# A minibinder against an archaeal thioredoxin domain-containing protein

A loop phenylalanine, followed closely by a pair of methionines, marks the binding site on this archaeal thioredoxin domain-containing protein. The binder has 68 residues, forming three helices and a short tail. Nothing here is measured: the structures are predicted, and each reported effect is computed from the modelled interface.

Target: MPEAYGGSIALHDLLRDRIVVLAFYPSPFGMMCGVELKHLKDMYDEFRSAGAEVVGLATNSVPVMSAWRERLDLPFPQLSDLDGAVSSAYGLLLGKEGYLGGRCNRAVVIVDRDGIIRYRWIASDVIQAEEPDYDEVLEACRNISAALTSSPSPADSTR

Starting binder: SIPGESPEARAKREALAEKVIAGYHRGLDRAASVKDVYRAVDEFLRVVRKKFPEEKKRAAFYEHTGKI

In silico complex, binder last:
């Protein structure tokens, strides 16, 4: 999977041993982007209790993502996907035309520590005031955590 | 949206709004520091007030672009 950075924080390091909620959005300092991230902030302790980290991503530079995190006082990283590689790998990179050219769609993707997508919500139209079902996102994290403790390993399934 | 606005007037206003957002995004892309980012945000707010001086048009701007 392609890399994204927020200062010294790398996406792959976050994925090593935890569930990650990836919150993609098209425009730092945008109103709906702020509404979404503040809602995730309000629920952050519940995500952490479910074994998940929360990460925001946009196709902006590290200084922009750093200022954005500071502006909202977020307890979770905002990673720069400046070249759009992560967004593209998830099918979320918007086309190059228009005022959102080179930006990503609004989406929430939950990835387990093996890099497997276990949940996906993608806005049907990036310029509509759409939000994910935040309780559904949290419940998906809880289900992934529960499944990890009950999933047989190859050794367990052969026993 | 603005009540009573023709489709042509709406399209023109929305095209201007998108142009303003594109300029703002270029400002963010050029910022080299957190201080520069806040300067770009301040410039954006000034441009919005200049291009959409009427409160209704400015509210419609934020409604249109705030869905991002």
């Amino acid at each position: 999977m392609p890399e994204a950075y927020g200062g010294s924080i790398a996406l792959h390091d976050l994925l090593r041993d935890r569930i990650v909620v990836l919150a993609f959005y098209p425009s730092p300092f945008g109103m709906m982007c702020g509404v979404e991230l503040k809602h995730l902030k309000d629920m952050y302790d519940e995500f952490r209790s479910a074994g998940a980290e929360v990460v925001g991503l946009a196709t902006n530079s590290v200084p922009v993502m750093s200022a954005w995190r500071e502006r909202l006082d977020l307890p979770f990283p905002q990673l720069s996907d400046l070249d759009g590689a992560v967004s593209s790998a998830y099918g979320l990179l918007l086309g190059k035309e228009g005022y959102l050219g080179g930006r990503c769609n609004r989406a929430v993707v939950i990835v387990d520590r093996d890099g497997i997508i276990r949940y996906r919500w993608i806005a049907s139209d990036v310029i509509q005031a759409e939000e994910p079902d935040y309780d559904e996102v949290l419940e998906a994290c809880r289900n992934i955590s529960a499944a990890l403790t009950s999933s047989p390993s190859p050794a367990d399934s052969t026993r | 949206s603005i009540p009573g606005e023709s489709p042509e007037a709406r399209a023109k206003r929305e095209a201007l709004a998108e142009k303003v957002i594109a300029g703002y995004h270029r400002g963010l892309d050029r910022a080299a520091s957190v201080k520069d980012v806040y300067r770009a945000v301040d410039e954006f707010l000034r441009v919005v007030r200049k291009k959409f001086p009427e409160e209704k048009k400015r509210a419609a701007f934020y409604e249109h672009t705030g869905k991002i």

All substitutions are in the binder, and each mutant is built from and compared with the best design so far, initially the starting sequence.

## Helices 2 and 3

In predicted binding, Val37Glu with Gly66Trp is a large step backward. Binder Val37 packs against target Phe29, Pro63, Val64 and Ala67, while binder Gly66 forms a backbone hydrogen bond with target Met32. The mutant has no reliable pose. Burying a charge in that nonpolar patch is probably costly, although the bulky tryptophan may also contribute.

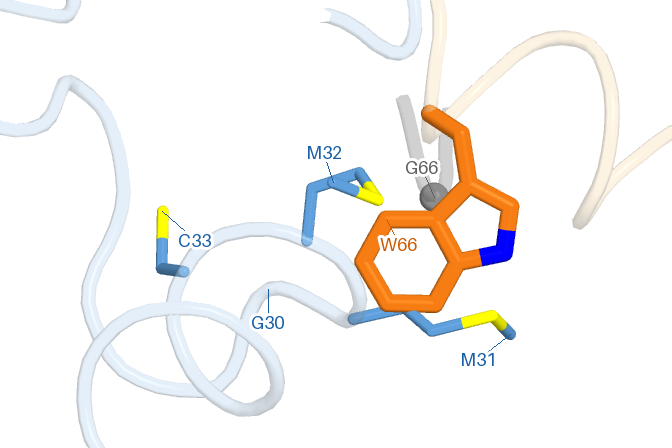
Gly66Trp laid onto the earlier pose near target Met31 and Met32, with the old side chain gray, the new one orange and target residues blue. In every panel, a dashed line is a polar contact in that particular model; the text counts only contacts that most of the models share.

The binder is next changed by Val41Ala, and predicted binding is impaired. Val41, on helix 2, rests against target Phe29, and with alanine the complex cannot be modelled confidently. A lone methyl group probably covers too little of the ring.

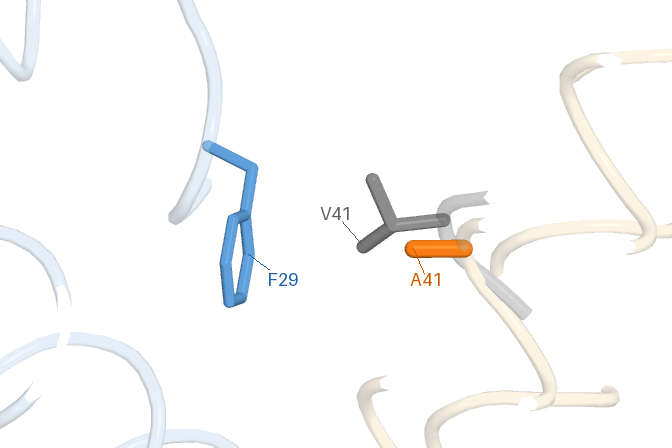
Val41Ala beside target Phe29.

Thr65Phe gives a probable improvement. Thr65, on helix 3, has no consistent target contact, whereas phenylalanine packs on target Gly30, where the absence of a side chain may leave room for a ring. This apparently outweighs the loss of backbone hydrogen bonds from binder Gly66 to target Met32 and binder Lys67 to target Arg106, along with Lys67's packing on target Ile127. The mutant becomes the best design so far.

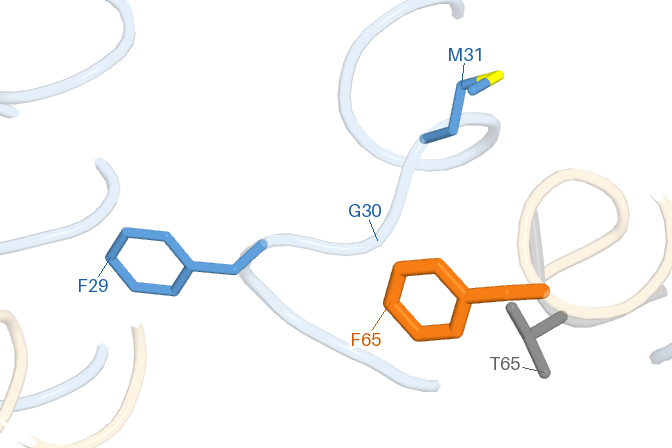
Thr65Phe with target Phe29, Gly30 and Met31.

Gly66Ile with Lys67Gln is a step backward in predicted binding. Both original residues now only graze the target. Ile66 packs on target Met31, Gln67 packs on target Ile127 and Gln128, and both backbone hydrogen bonds return. These added contacts do not explain the decline, and neither substitution is kept.

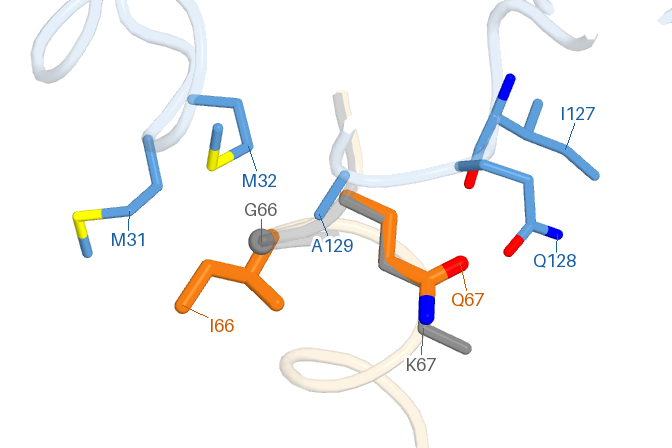
Gly66Ile and Lys67Gln near target Met31, Met32, Ile127 and Gln128.

## Helices 1 and 2

With Ile21His, the expected result is weaker binding. Either side chain packs on target Tyr99 from helix 1. Binder His25 trades its hydrogen bond to the Tyr99 backbone for one to target Arg103, and binder Gly66 regains its bond to target Met32. The more polar histidine may be a poorer partner for the tyrosine ring.

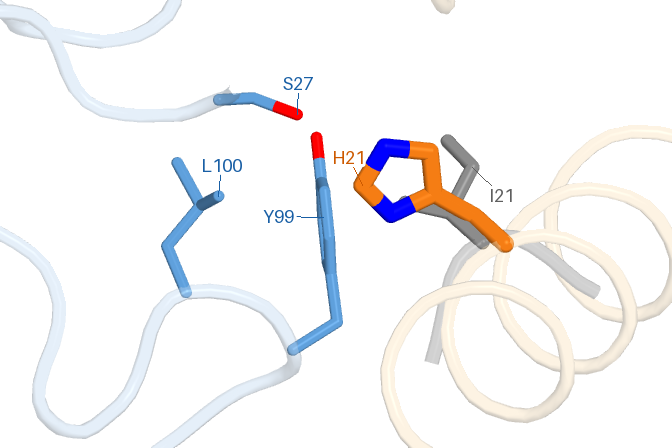
Ile21His with target Ser27, Tyr99 and Leu100.

Tyr24Val with Val37Asp is predicted to impair binding severely. Binder Tyr24 only brushes target Pro28 and Phe29, while Val37 sits in the nonpolar patch. No dependable pose remains. Both mutants with an acid at position 37 fare very poorly, which suggests that the patch resists charge, though each carries a second substitution.

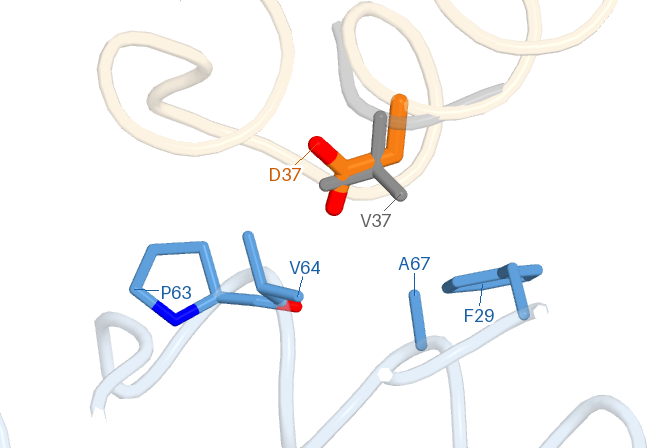
Val37Asp laid onto the earlier pose among target Phe29, Pro63, Val64 and Ala67.

Tyr38Glu is a step backward in computed binding. Binder Tyr38 packs on target Ala67 and hydrogen-bonds to target Glu70, but glutamate holds no steady contact. It lacks the ring's packing surface and may be repelled by Glu70, so tyrosine stays.

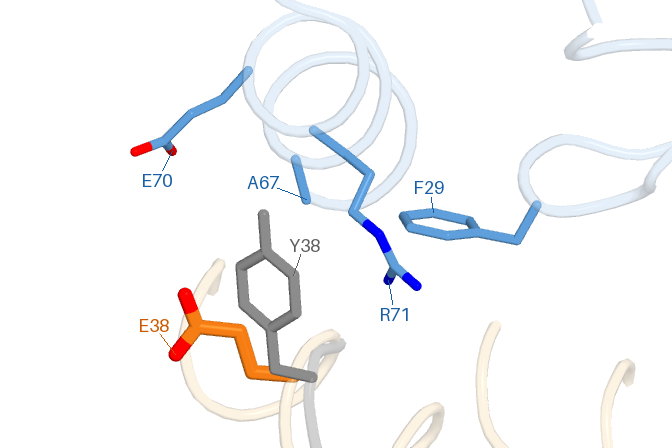
Tyr38Glu near target Ala67, Glu70 and Arg71.

## The tail and helix 1

The binder is changed by His25Ile and Lys67Pro, and a large enhancement in binding is predicted. His25 hydrogen-bonds to target Ser27 and the Tyr99 backbone and packs on target Arg103, whereas Ile25 simply packs on Tyr99. In the tail, Pro67 replaces a loosely engaged lysine, bonding through its backbone to target Arg106 and packing on target Ile127, Gln128 and Ala129.

Binder Tyr24 and Leu28 also settle against target Phe29, with Tyr24 hydrogen-bonding to its backbone. Closer nonpolar packing and a stiffer tail could both contribute, and their shares cannot be separated. The pair is carried forward.

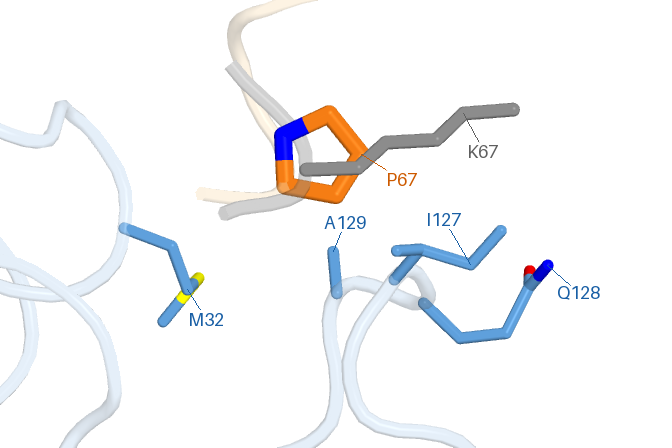
Lys67Pro with target Met32, Ile127, Gln128 and Ala129.

Pro67Leu brings a probable large impairment. Leucine gives up proline's bond to target Arg106 and its packing on target Ile127 through Ala129, and binder Gly66 loses its bond to target Met32. Since leucine is also nonpolar, proline's advantage probably lies in its shape and restricted backbone.

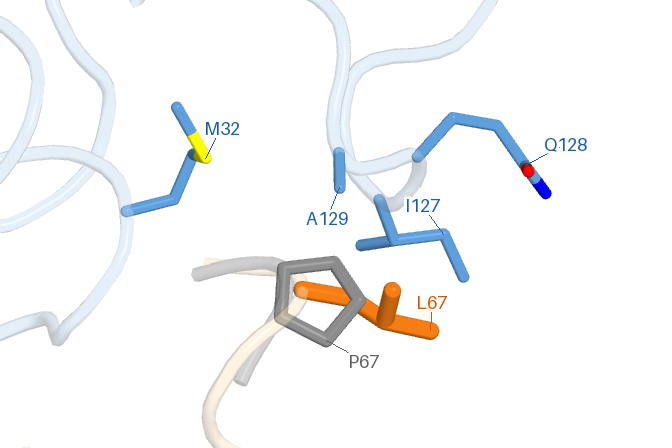
Pro67Leu with target Met32, Ile127, Gln128 and Ala129.

For predicted binding, Tyr62Gln with Ile68Ser is a major setback. Position 62, on helix 3, only skims target Met31 with either residue. The terminal Ile68, however, packs on target Tyr99 and forms backbone hydrogen bonds with target Cys33 and Arg106, and serine retains none of this. The pose shifts: binder Phe65 reaches Tyr99 and Gly66 bonds to Met31, while binder Tyr24 and Leu28 leave target Phe29. Loss of a hydrophobic anchor at the terminus is a plausible cause.

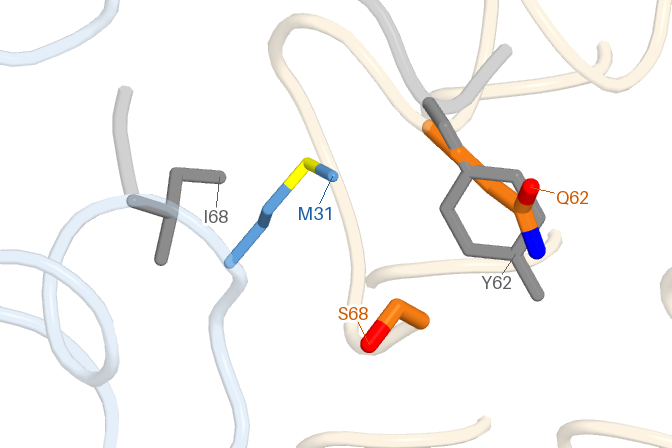
Ile68Ser and Tyr62Gln near target Met31, with the old binder laid onto the new pose.

Ala22Pro and Ile68Val together lead to sharply weaker predicted binding. Binder Ala22 has only marginal contact with target Tyr99, on which Ile68 packs, and the mutant cannot be placed with confidence. Proline may disrupt helix 1, valine may be too short an anchor, or both.

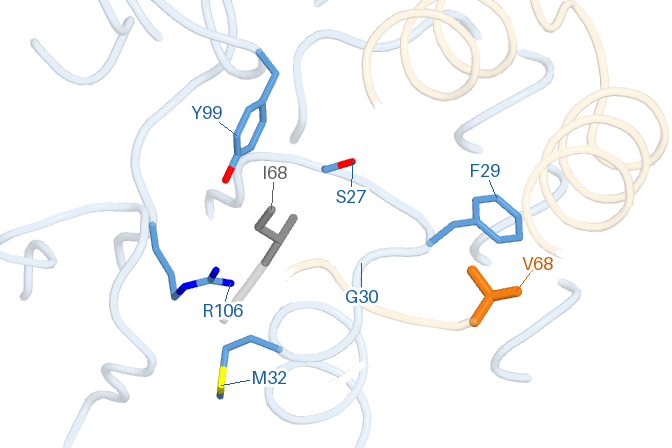
Ile68Val laid onto the earlier pose near target Phe29, Met32, Tyr99 and Arg106.

Asp29Pro is also expected to weaken binding greatly. Binder Asp29 forms a salt bridge with target Arg103, and no reliable pose survives its replacement. Proline both removes the charge and removes a backbone hydrogen-bond donor from helix 1, so the salt bridge alone may not account for the effect.

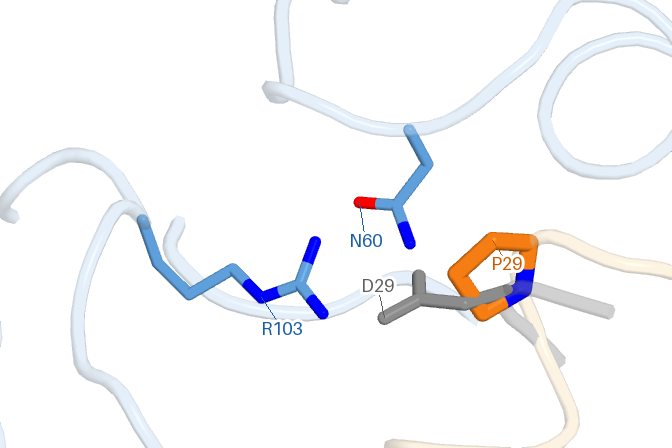
Asp29Pro laid onto the earlier pose near target Asn60 and Arg103.

## Around target Phe29 and Tyr99

Ala22Leu with Leu28Phe is a large step backward in modelled binding. Leu22 packs on target Tyr99, which alanine scarcely reaches, and Phe28 adds target Val64 to leucine's contact with target Phe29. Binder Phe65 exchanges target Met31 for Tyr99, and binder Ile68 gains target Leu100. Binder Tyr24, however, loses both its packing and its hydrogen bond with Phe29, suggesting that the added bulk disturbs an already close fit.

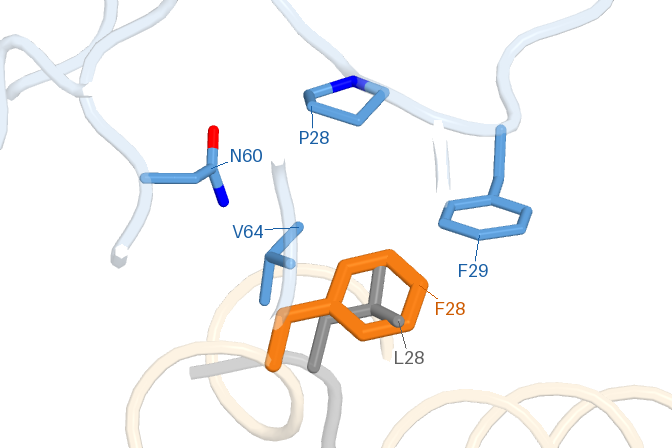
Leu28Phe with target Pro28, Phe29, Asn60 and Val64.

The next mutant carries Tyr24Phe and Val37Thr, and predicted binding is enhanced. Phe24 still packs on target Phe29, without tyrosine's hydrogen bond to the backbone. Thr37 keeps valine's contacts with target Phe29, Val64 and Ala67 but not Pro63. Unlike the acids tried there, threonine is uncharged and shaped like valine, which may be why it fits. The contacts do not explain the gain itself. Both substitutions enter the best design so far.

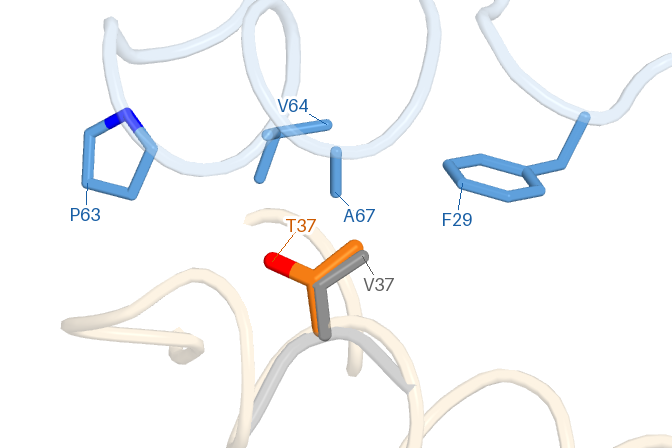
Val37Thr among target Phe29, Pro63, Val64 and Ala67.

Ile25Val with Val34Ala gives a probable impairment. Binder Ile25 packs on target Tyr99 and binder Val34 on target Ala67, and their shorter replacements barely reach the surface. Binder Tyr38 gains contact with target Phe29, apparently too little to compensate.

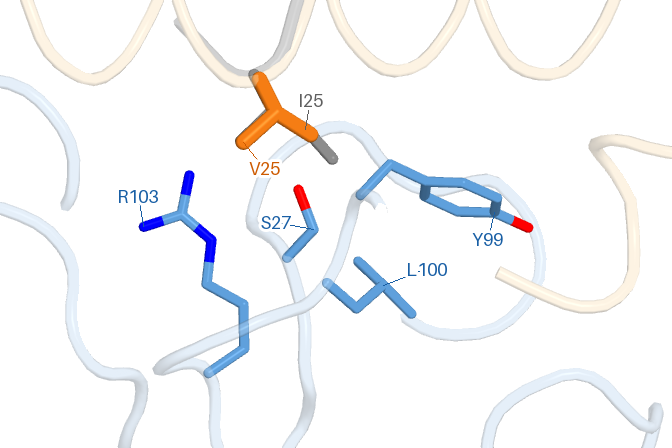
Ile25Val near target Ser27, Tyr99, Leu100 and Arg103.

In predicted binding, Leu28Phe with Pro67Gly is a substantial loss. Binder Leu28 packs on target Phe29, and binder Pro67 holds the tail against target Arg106, Gln128 and Ala129. The mutant yields no trustworthy pose. Crowding at position 28 and a more flexible tail would each fit the earlier results.

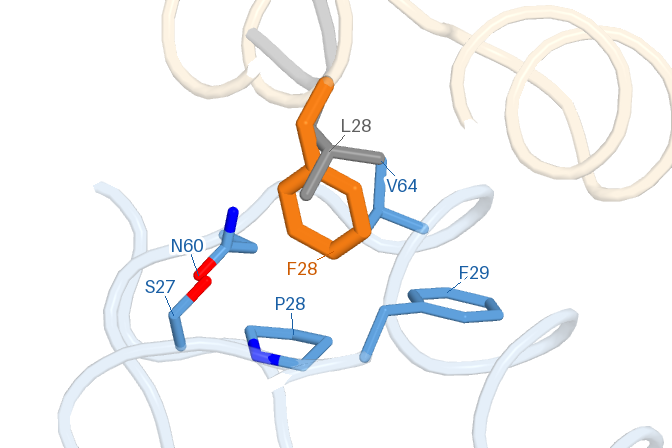
Leu28Phe laid onto the earlier pose near target Pro28, Phe29 and Val64.

## What the target wants

The best design overall combines Tyr24Phe, His25Ile, Val37Thr, Thr65Phe and Lys67Pro. Its interface is modelled with confidence, and its predicted binding is far better than that of the start.

Final binder: SIPGESPEARAKREALAEKVIAGFIRGLDRAASVKDTYRAVDEFLRVVRKKFPEEKKRAAFYEHFGPI

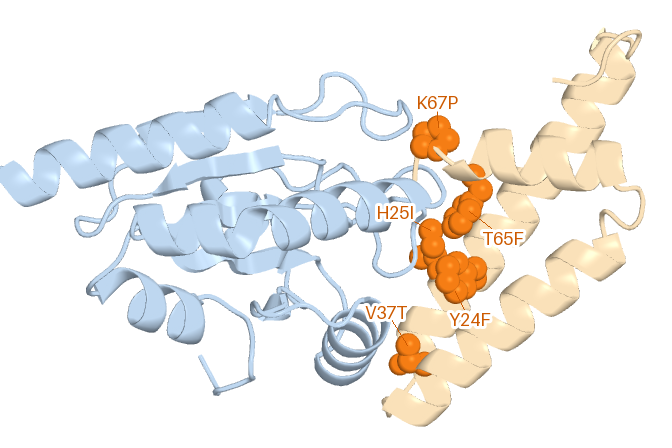
The final complex, with the target pale blue, the binder pale orange and side chains that differ from the start as orange spheres.

The predictions favor surrounding target Phe29 with closely fitted, uncharged side chains: binder Phe24, Leu28, Thr37 and Val41. At target Tyr99 they favor isoleucines at binder positions 21, 25 and 68, with Glu18 packing alongside. Binder Val34 and Tyr38 cover target Ala67, Tyr38 also hydrogen-bonds to target Glu70, and binder Asp29 pairs with target Arg103.

At the binder's C-terminal end, the favored arrangement is an aromatic ring at position 65 over target Gly30 and Met31, followed by Gly66, a rigid Pro67 and Ile68. The backbone of these last residues bonds to target Met32, Cys33 and Arg106.

The predictions argue against glutamate at binder position 38, alanine at 41, histidine at 21, leucine at 67 and proline at 29. With less certainty, because the substitutions came in pairs, they also disfavor acids at 37, proline at 22, phenylalanine at 28, bulky residues at 66, glycine at 67 and shorter side chains at 25, 34 and 68.